# Fitting a minibinder to YafY

The binding site on YafY, a putative DNA-binding transcriptional regulator from Paenibacillaceae, poses a mixed chemical problem. Nonpolar side chains that need shelter from water lie beside a strand edge that needs hydrogen-bond partners, with charged and polar groups around both. A 63-residue minibinder has to meet these demands with a single fold.

Target sequence: MGSIREAMLEGKKLRFTYHKRVAGSDGNRVTVRTVSPFGLAHDEQNGWLLVAFCDLREDIRHFRVSRISDLTVTDDTFQTPDNFNLQSYRPKDTRSIWVCALFNPEITDKVEEANNYYMETAESKEDGYHVTFRVRQPEELLSWILGWGADVVVTEPESFKNRVREEIEKMKERY

Starting binder sequence: NNLSPAERRAQRAEAKRRLLKAIEDSNMSEEDRETLRQMIEQYDPFILYVDGKPIYVISLPPQ

The predicted pose of the binder on its target:
């Protein structure tokens, strides 16, 4: 922690060994990183995070402090971009996958009242209530979708429609 | 994003409270705890929401 504070105050880059939870595309779970530290964060799931621009990734990354070893302050300096403020920084929205579902018209009001976090657009049509969701991965919607039972059908993408079908078959086998 | 000044003060007070609790509950050295306490006092912590979940941030001040 002291070296991180020093580097932040002096505008110097850090160098450290990072122990990834999952091996990269090259099979390595351990990499040396040179980063420009912008701050520290804490969340309940991940614990303490170093928020920094990573030279290797050429982007802002969050590093679990518990996975950092051999941390040193380098002589390389950095400056935050003009007008950069981490308080106004918005992480990239990694929700890049679209899921479309059709709800029976009879439950439209209930679906609207549920106001699922992932909902982007919704339209009532003659055949029902058409809703589009934006997610990081479709699995984020699986349990919520299944909770509507036969009142919903996933229309896109085909892969998630198949995933829902697979779960329904597993459920059927238990009854 | 469009918080009033009072709402910003409340959010920052909550961030500070949550970070101080996390420091006390963490398995870290007292030297590291003290370093983090100093950073909390030096920087005005805030809350950043990612996928609707709060993250409590201590950051460099704006340039």
């Amino acid at each position: 922690m002291g070296s991180i504070r020093e580097a932040m105050l002096e505008g110097k880059k850090l160098r450290f060994t990072y122990h990834k939870r999952v091996a990269g595309s090259d099979g390595n779970r351990v990499t040396v990183r040179t980063v420009s530290p912008f701050g520290l964060a804490h969340d309940e799931q991940n614990g303490w995070l170093l928020v920094a621009f990573c030279d290797l990734r050429e982007d802002i990354r969050h590093f679990r402090v518990s996975r950092i070893s051999d941390l040193t302050v380098t002589d390389d300096t950095f400056q935050t971009p003009d007008n950069f403020n981490l308080q106004s920084y918005r992480p990239k929205d990694t929700r890049s996958i679209w899921v479309c579902a059709l709800f029976n018209p009879e439950i439209t009001d209930k679906v609207e009242e549920a106001n699922n976090y992932y909902m982007e657009t919704a339209e009532s049509k003659e055949d029902g209530y058409h809703v589009t969701f934006r997610v990081r991965q479709p699995e984020e919607l699986l349990s919520w979708i299944l909770g509507w039972g036969a009142d919903v059908v996933v229309t896109e993408p085909e892969s998630f429609k198949n995933r829902v079908r697979e779960e329904i078959e597993k459920m059927k086998e238990r009854y | 994003n469009n918080l009033s000044p009072a709402e910003r003060r409340a959010q920052r007070a909550e961030a500070k409270r949550r970070l101080l609790k996390a420091i006390e509950d963490s398995n870290m050295s007292e030297e590291d705890r003290e370093t983090l306490r100093q950073m909390i006092e030096q920087y005005d912590p805030f809350i950043l929401y990612v996928d609707g979940k709060p993250i409590y941030v201590i950051s460099l001040p704006p340039q």

The binder's two helices gather around target M1, R5 and W48, while its second strand pairs with the target backbone at L40 and H42. All structures and effects described here come from computation, not from experiment. Each mutant is compared with the parent, meaning the best design so far, and its substitutions are carried forward only if it improves on that parent.

## The helices and the neighboring strand

M28Y + P45V increases predicted affinity, and this mutant becomes the parent. Binder M28, in the loop between the helices, touches only target W48, whereas the larger tyrosine reaches M1 as well, plausibly covering more nonpolar surface. Position 45 has no steady contact either way, but valine generally suits a strand better than proline, so either substitution could contribute. The gain comes despite the loss of hydrogen bonds to target Q87 and F38.

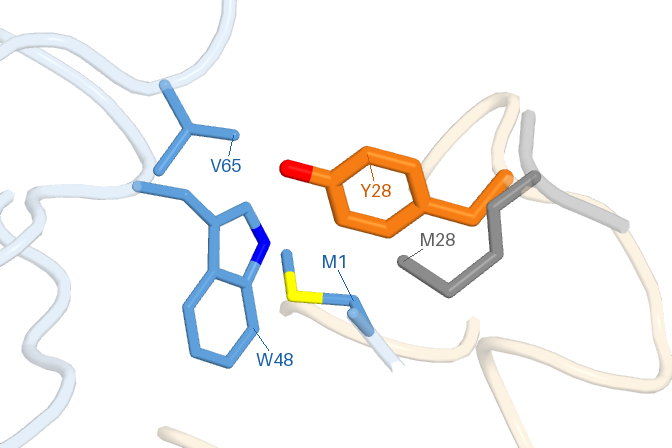
M28Y beside target M1, W48 and V65, with the old side chain in gray, the new one in orange and target residues in blue. Dashes in these pictures mark polar contacts in a single prediction; the text counts only contacts that most of the models share.

L19M + L36Y is predicted to destabilize the complex severely. Both leucines, one from each helix, lie against target W48, and L36 also meets M1. The mutant has no reliable pose, so crowding by the tyrosine is only a conjecture.

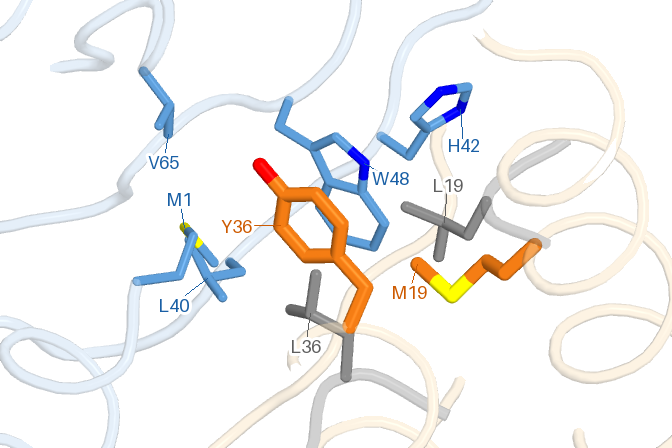
L36Y and L19M near target M1, L40, H42 and W48.

With N1K + A22R + Y43E + I58V, predicted affinity falls sharply and the binding geometry is again uncertain. In the parent, binder A22 fits against target H42 and W48, Y43 touches L9, and I58 pairs with the L40 backbone. Placing charges at the first two of these contacts may be costly, though no substitution can be singled out.

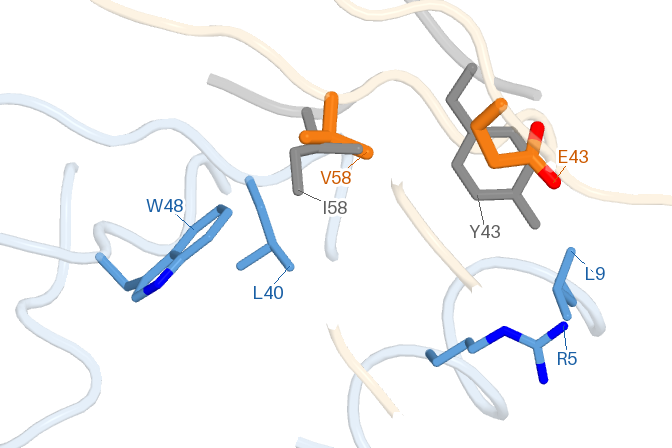
I58V and Y43E near target R5, L9, L40 and W48.

A22S + Y28M + K53I + L60R decreases predicted affinity. Binder S22 gains a hydrogen bond to target H42 but leaves W48, M28 gives up M1, and I53 lacks the lysine's hydrogen bonds. R60 finds polar partners in the target's M8 backbone and T80, yet these gains evidently do not offset the rest.

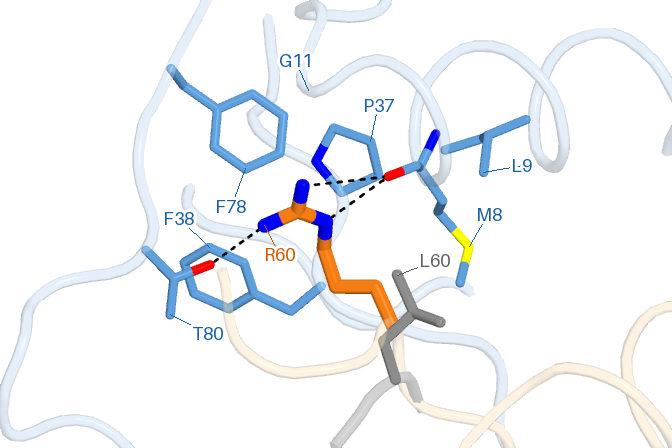
L60R among target M8, L9, G11, P37, F38, F78 and T80.

## The hairpin and its surroundings

L48I + V50D + G52A + P62S leaves predicted affinity about the same. Binder positions 48 and 50 lose most of their packing against target Y89 and P91, and position 52 loses its backbone hydrogen bond to Y117. S62 gains a hydrogen bond to target N85. Either it compensates, or the lost contacts are worth little.

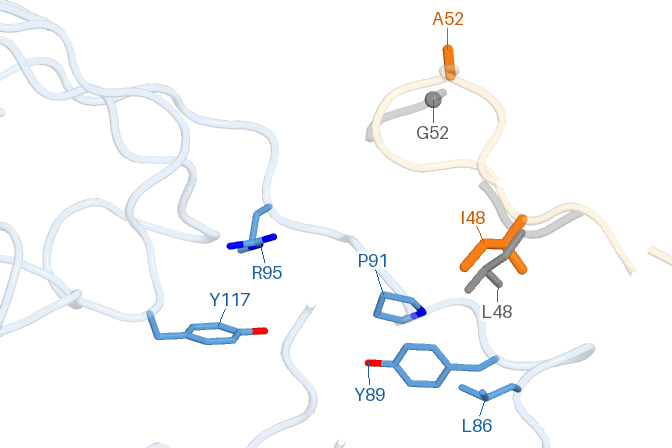
L48I and G52A near target L86, Y89, P91, R95 and Y117.

A large decrease in predicted affinity follows Y43I + Y56W. Binder I43 touches target M8 as well as L9, and W56 retains the backbone hydrogen bond to H42. Binder A22 slips off target W48 and a few peripheral hydrogen bonds disappear, but the contacts do not explain so large a loss.

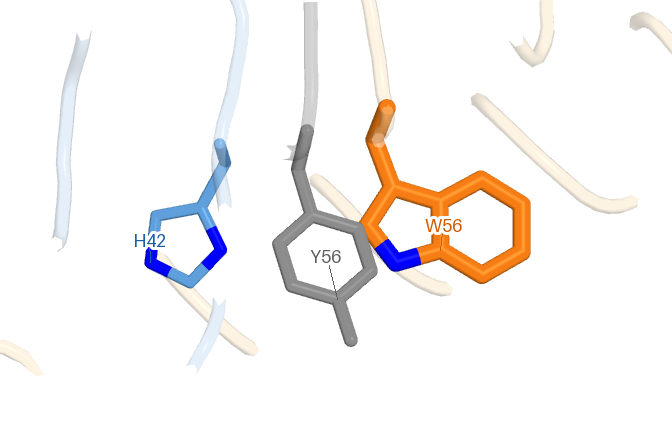
Y56W beside target H42.

G52F + Y56I is predicted to destabilize the complex strongly, leaving no dependable pose. In the parent, the backbones of G52 and Y56 bond to target Y117 and H42, respectively. Since alanine is accommodated at 52, the turn does not strictly require glycine. The bulk of phenylalanine or the loss of Y56 are likelier causes.

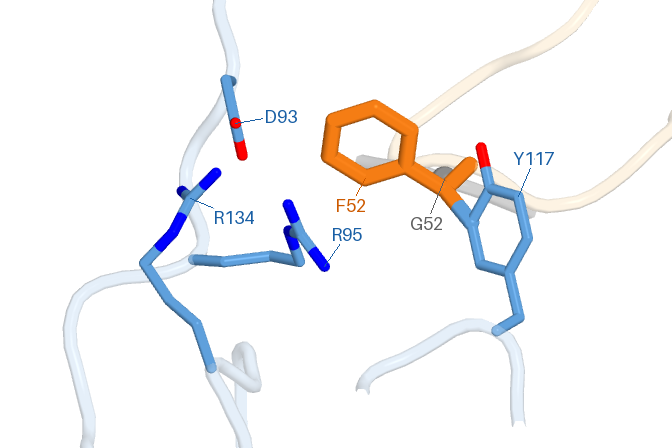
G52F near target D93, R95, Y117 and R134.

## The second helix and its polar neighbors

L36D + K53R makes little difference to predicted affinity. Binder position 36 abandons target M1 and W48, but the new aspartate forms a salt bridge with R5, as does binder D32. R53 exchanges the lysine's hydrogen bonds for a salt bridge with target D43. Charge pairing appears to make up for lost packing.

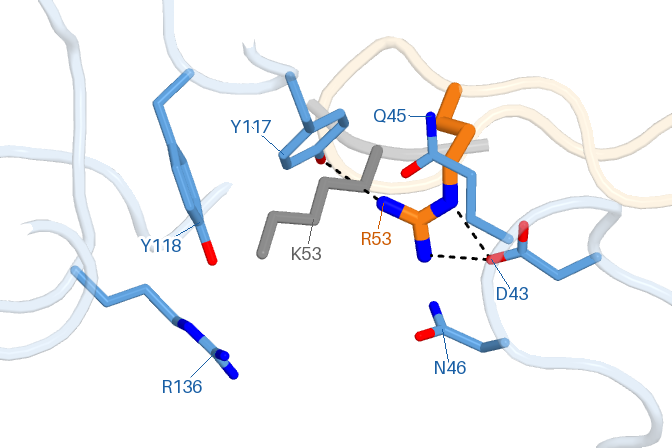
K53R near target D43, Q45, N46, Y117, Y118 and R136.

Predicted affinity decreases with R18I + L36F + V50L + Q63L. Binder F36 keeps the leucine's partners, target M1 and W48, but A22 loses W48 and Y28 loses M1, suggesting that the ring displaces its neighbors. L50 only grazes target P91, and positions 18 and 63 have little contact before or after.

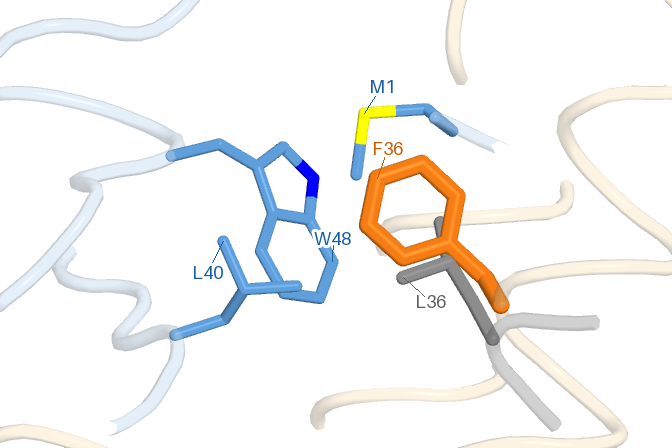
L36F beside target M1, L40 and W48.

D32L + L36P + Q42K + I58S greatly decreases predicted affinity, and the mutant cannot be placed with confidence. Proline is likely to distort the helix that covers target M1. Lysine replaces a hydrogen-bond partner of target R5 with a like charge, and serine removes a strand-favoring side chain opposite L40. Any of these could contribute.

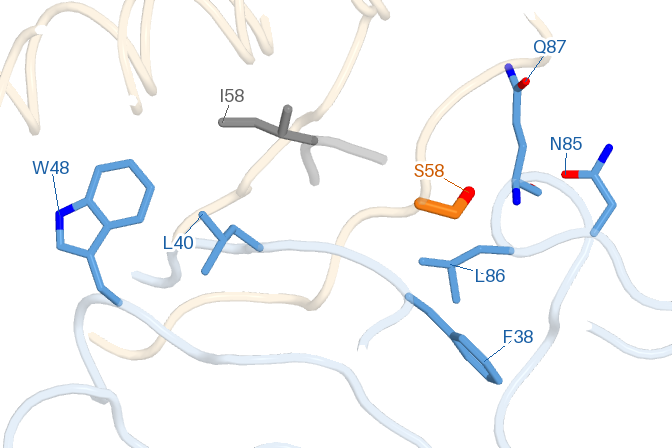
I58S near target F38, L40, W48 and L86, with the mutant laid onto the parent's pose.

M39Q + L48G + Y56M + Q63T is likewise predicted to be highly destabilizing, with no trustworthy pose. Binder M39 normally nestles among target R5, M8 and L40, a largely nonpolar setting that probably suits glutamine poorly. Glycine at 48 and methionine at 56 may also weaken the binder's hairpin.

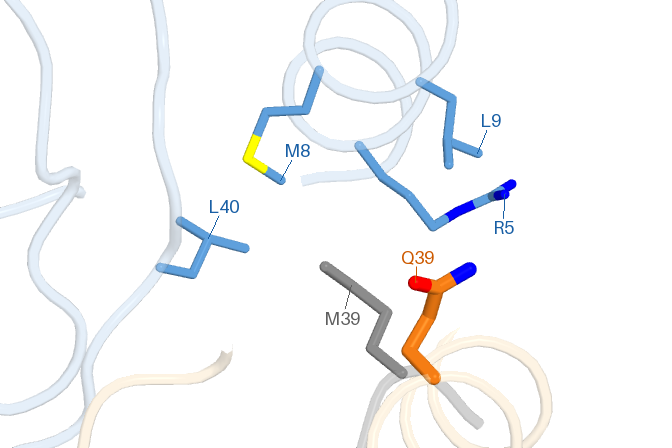
M39Q among target R5, M8, L9 and L40.

Q38R + K53V has essentially no effect on predicted affinity. Binder position 38 trades a hydrogen bond to target R5 for a potential repulsion, and V53 merely brushes Y117, losing the lysine's hydrogen bonds. Binder L60 meanwhile settles against target F38 and F78 and regains its backbone bond, which may balance these losses.

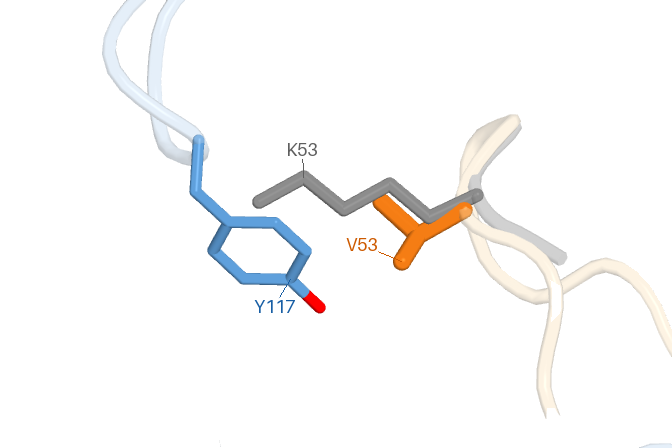
K53V beside target Y117, with the parent laid onto the mutant's pose.

## The paired strand and its flanking loops

N1H + Y43L + Y49R + I55L is predicted to stabilize the complex, and this mutant becomes the parent. The substituted residues reveal little: H1 and R49 have no steady contacts, L43 only skims target M8 and L9, and L55 keeps the isoleucine's partners, A41 and D43. Elsewhere, binder Q11 and L48 engage target Q87, and L60 recovers its backbone bond to F38. The benefit may lie in how the whole binder sits, and no single substitution can be credited.

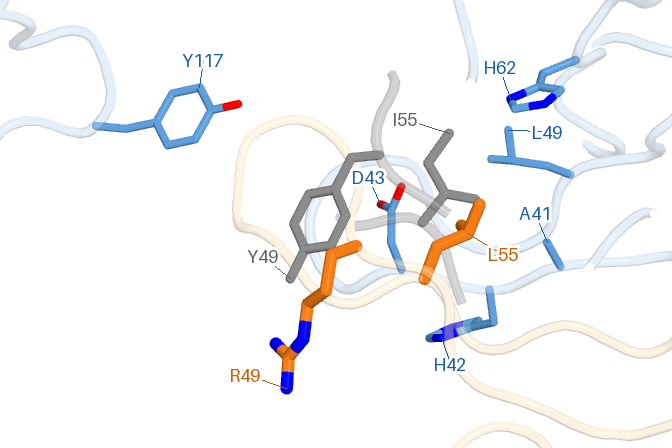
I55L and Y49R near target A41, H42, D43, L49, H62 and Y117.

L19F + Y28F + K53A + I58T lowers predicted affinity. The binder's new rings reach further, F19 to target A41 and F28 to V65, and T58 preserves the pairing with L40. However, A53 cannot hydrogen-bond to target Q45, and binder Q11, S59 and L60 lose Q87, L86 and M8, respectively. Extra packing in one place seems to come at the expense of fit in another.

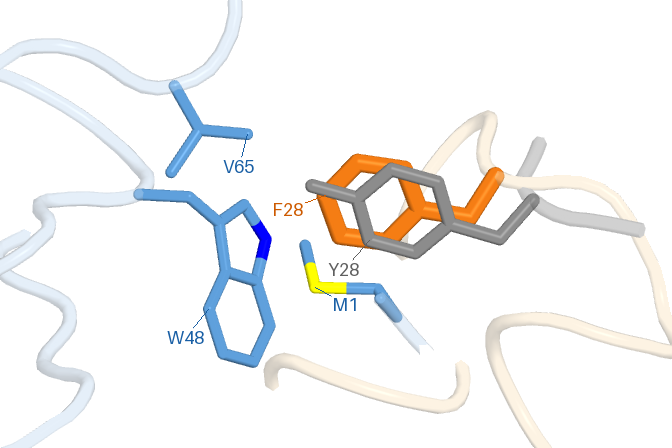
Y28F beside target M1, W48 and V65.

I23A + Q38W + V57A + L60Q is predicted to destabilize the complex. Binder A23 scarcely reaches target W48. Q60 touches L9 but gives up the leucine's packing on target M8, F38 and F78, along with its backbone bond. New contacts from W38 to target R5 and L9, and from A57 to A41, apparently fall short of replacing these.

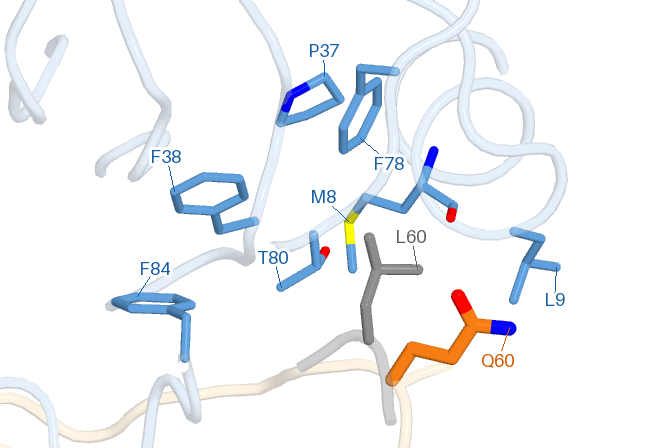
L60Q near target M8, L9, P37, F38, F78 and F84.

Y28L + L36M + D51I + L60Y also reduces predicted affinity. Binder L28 holds target M1 but not W48, while M36 keeps both. I51 removes a like charge near target D93 but loses contact with R95. Y60 hydrogen-bonds to the target backbone at M8 and P37, yet loses F78 and the pairing with F38, suggesting a poorer fit than leucine.

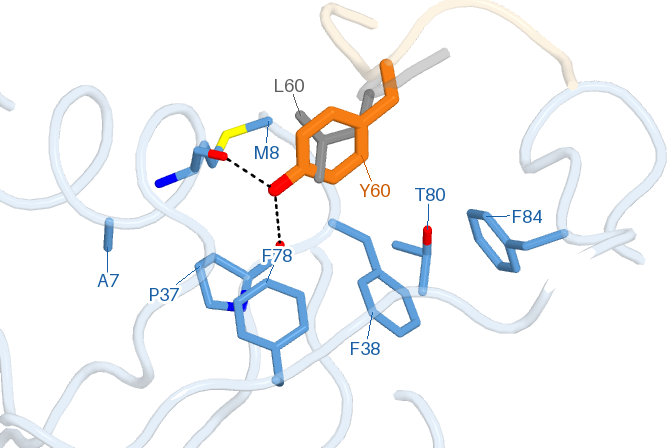
L60Y near target M8, P37, F38, F78, T80 and F84.

For Q11A + S26D + Y28M + K53V, predicted affinity decreases. Binder D26 gains a hydrogen bond to target W48, but A11 loses one to Q87, V53 loses one to Q45, and M28 again fails to reach M1. Because K53V is tolerated in an earlier mutant, the other substitutions are the stronger suspects.

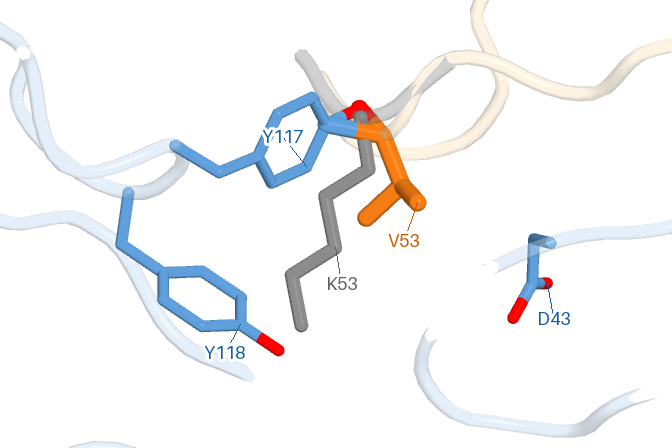
K53V near target D43, Y117 and Y118, with the parent laid onto the mutant's pose.

D51T + K53R leaves predicted affinity virtually unchanged. Binder T51 sheds both the repulsion from target D93 and the contact with R95, effects that may cancel. R53 loses target Y117 but keeps the hydrogen bond to Q45, a conservative exchange.

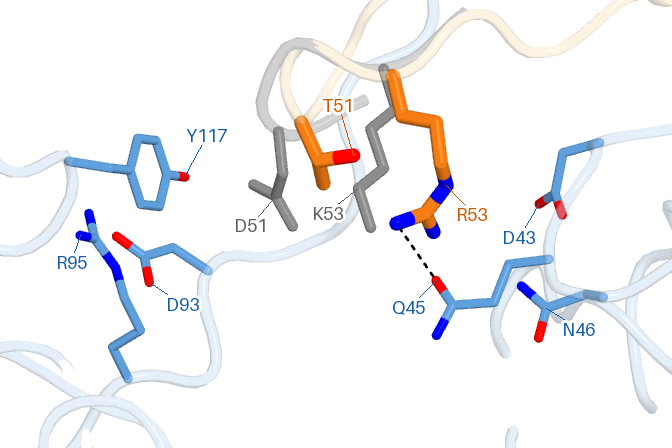
K53R and D51T near target D43, Q45, D93, R95 and Y117.

L48Q + D51N + K53Q + L60K is predicted to weaken the complex. Binder Q48 hydrogen-bonds to the target backbone at L86 and Y89, and N51 touches Y117, but Q53 has no steady partner. K60 retains the pairing with target F38 and bonds to the M8 backbone, yet loses the leucine's nonpolar packing. Binder Q63 also loses target T80 and F84, so the whole tail may be less well anchored.

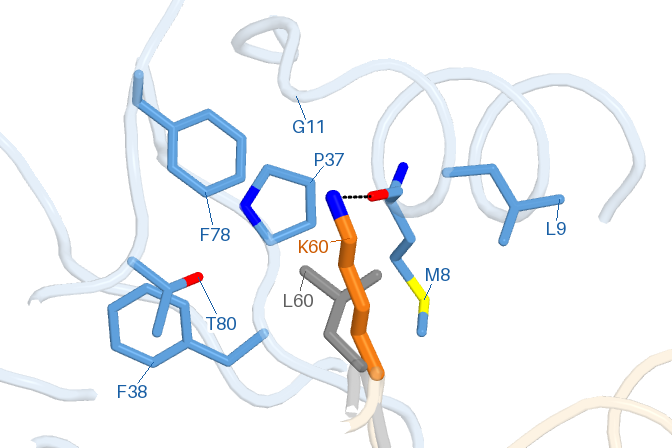
L60K near target M8, L9, P37, F38, F78 and T80.

## What the target wants from a binder

The best design carries N1H + M28Y + Y43L + P45V + Y49R + I55L. Its predicted affinity is far higher than that of the starting binder, and its interface is modelled with confidence.

Final binder sequence: HNLSPAERRAQRAEAKRRLLKAIEDSNYSEEDRETLRQMIEQLDVFILRVDGKPLYVISLPPQ

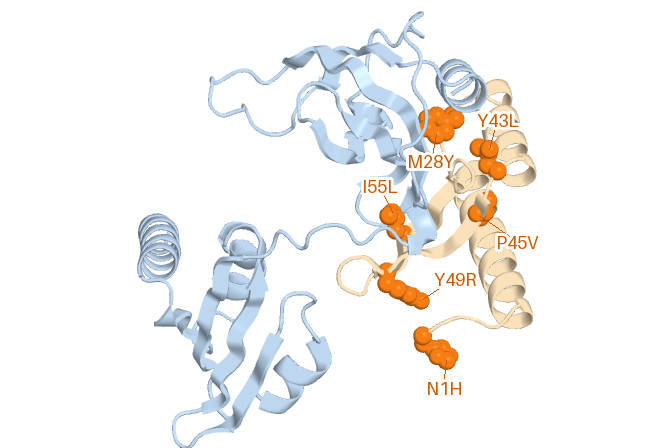
The final complex, with the target in pale blue, the binder in pale orange and side chains that differ from the start as orange spheres.

Every mutant combines substitutions, so preferences at individual positions are inferences. The predictions favor a close-fitting nonpolar cover for target M1 and W48, supplied by binder L19, A22, I23, Y28 and L36, with M39 against M8 and L40. Tyrosine at 28 spans both M1 and W48, and every mutant that replaces it fares worse. Position 36 can also accept aspartate paired with target R5, at least alongside K53R.

Along the strand edge, the predictions favor Y56 and I58 pairing with target H42 and L40, followed by leucine at 60 against M8, F38 and F78. All mutants altered at these positions lose predicted affinity, even when the backbone bonds survive. At the rim, the favored design uses glutamines at 11, 42 and 63 to hydrogen-bond to target Q87, R5 and T80, while the hairpin tip at 50 to 53 is more permissive.

The predictions argue against proline within the second helix, glycine in the first strand, aromatic rings at 36, and polar or charged replacements at 22, 39 and 60. Above all, they discourage buying a new contact at the cost of the packing already around it.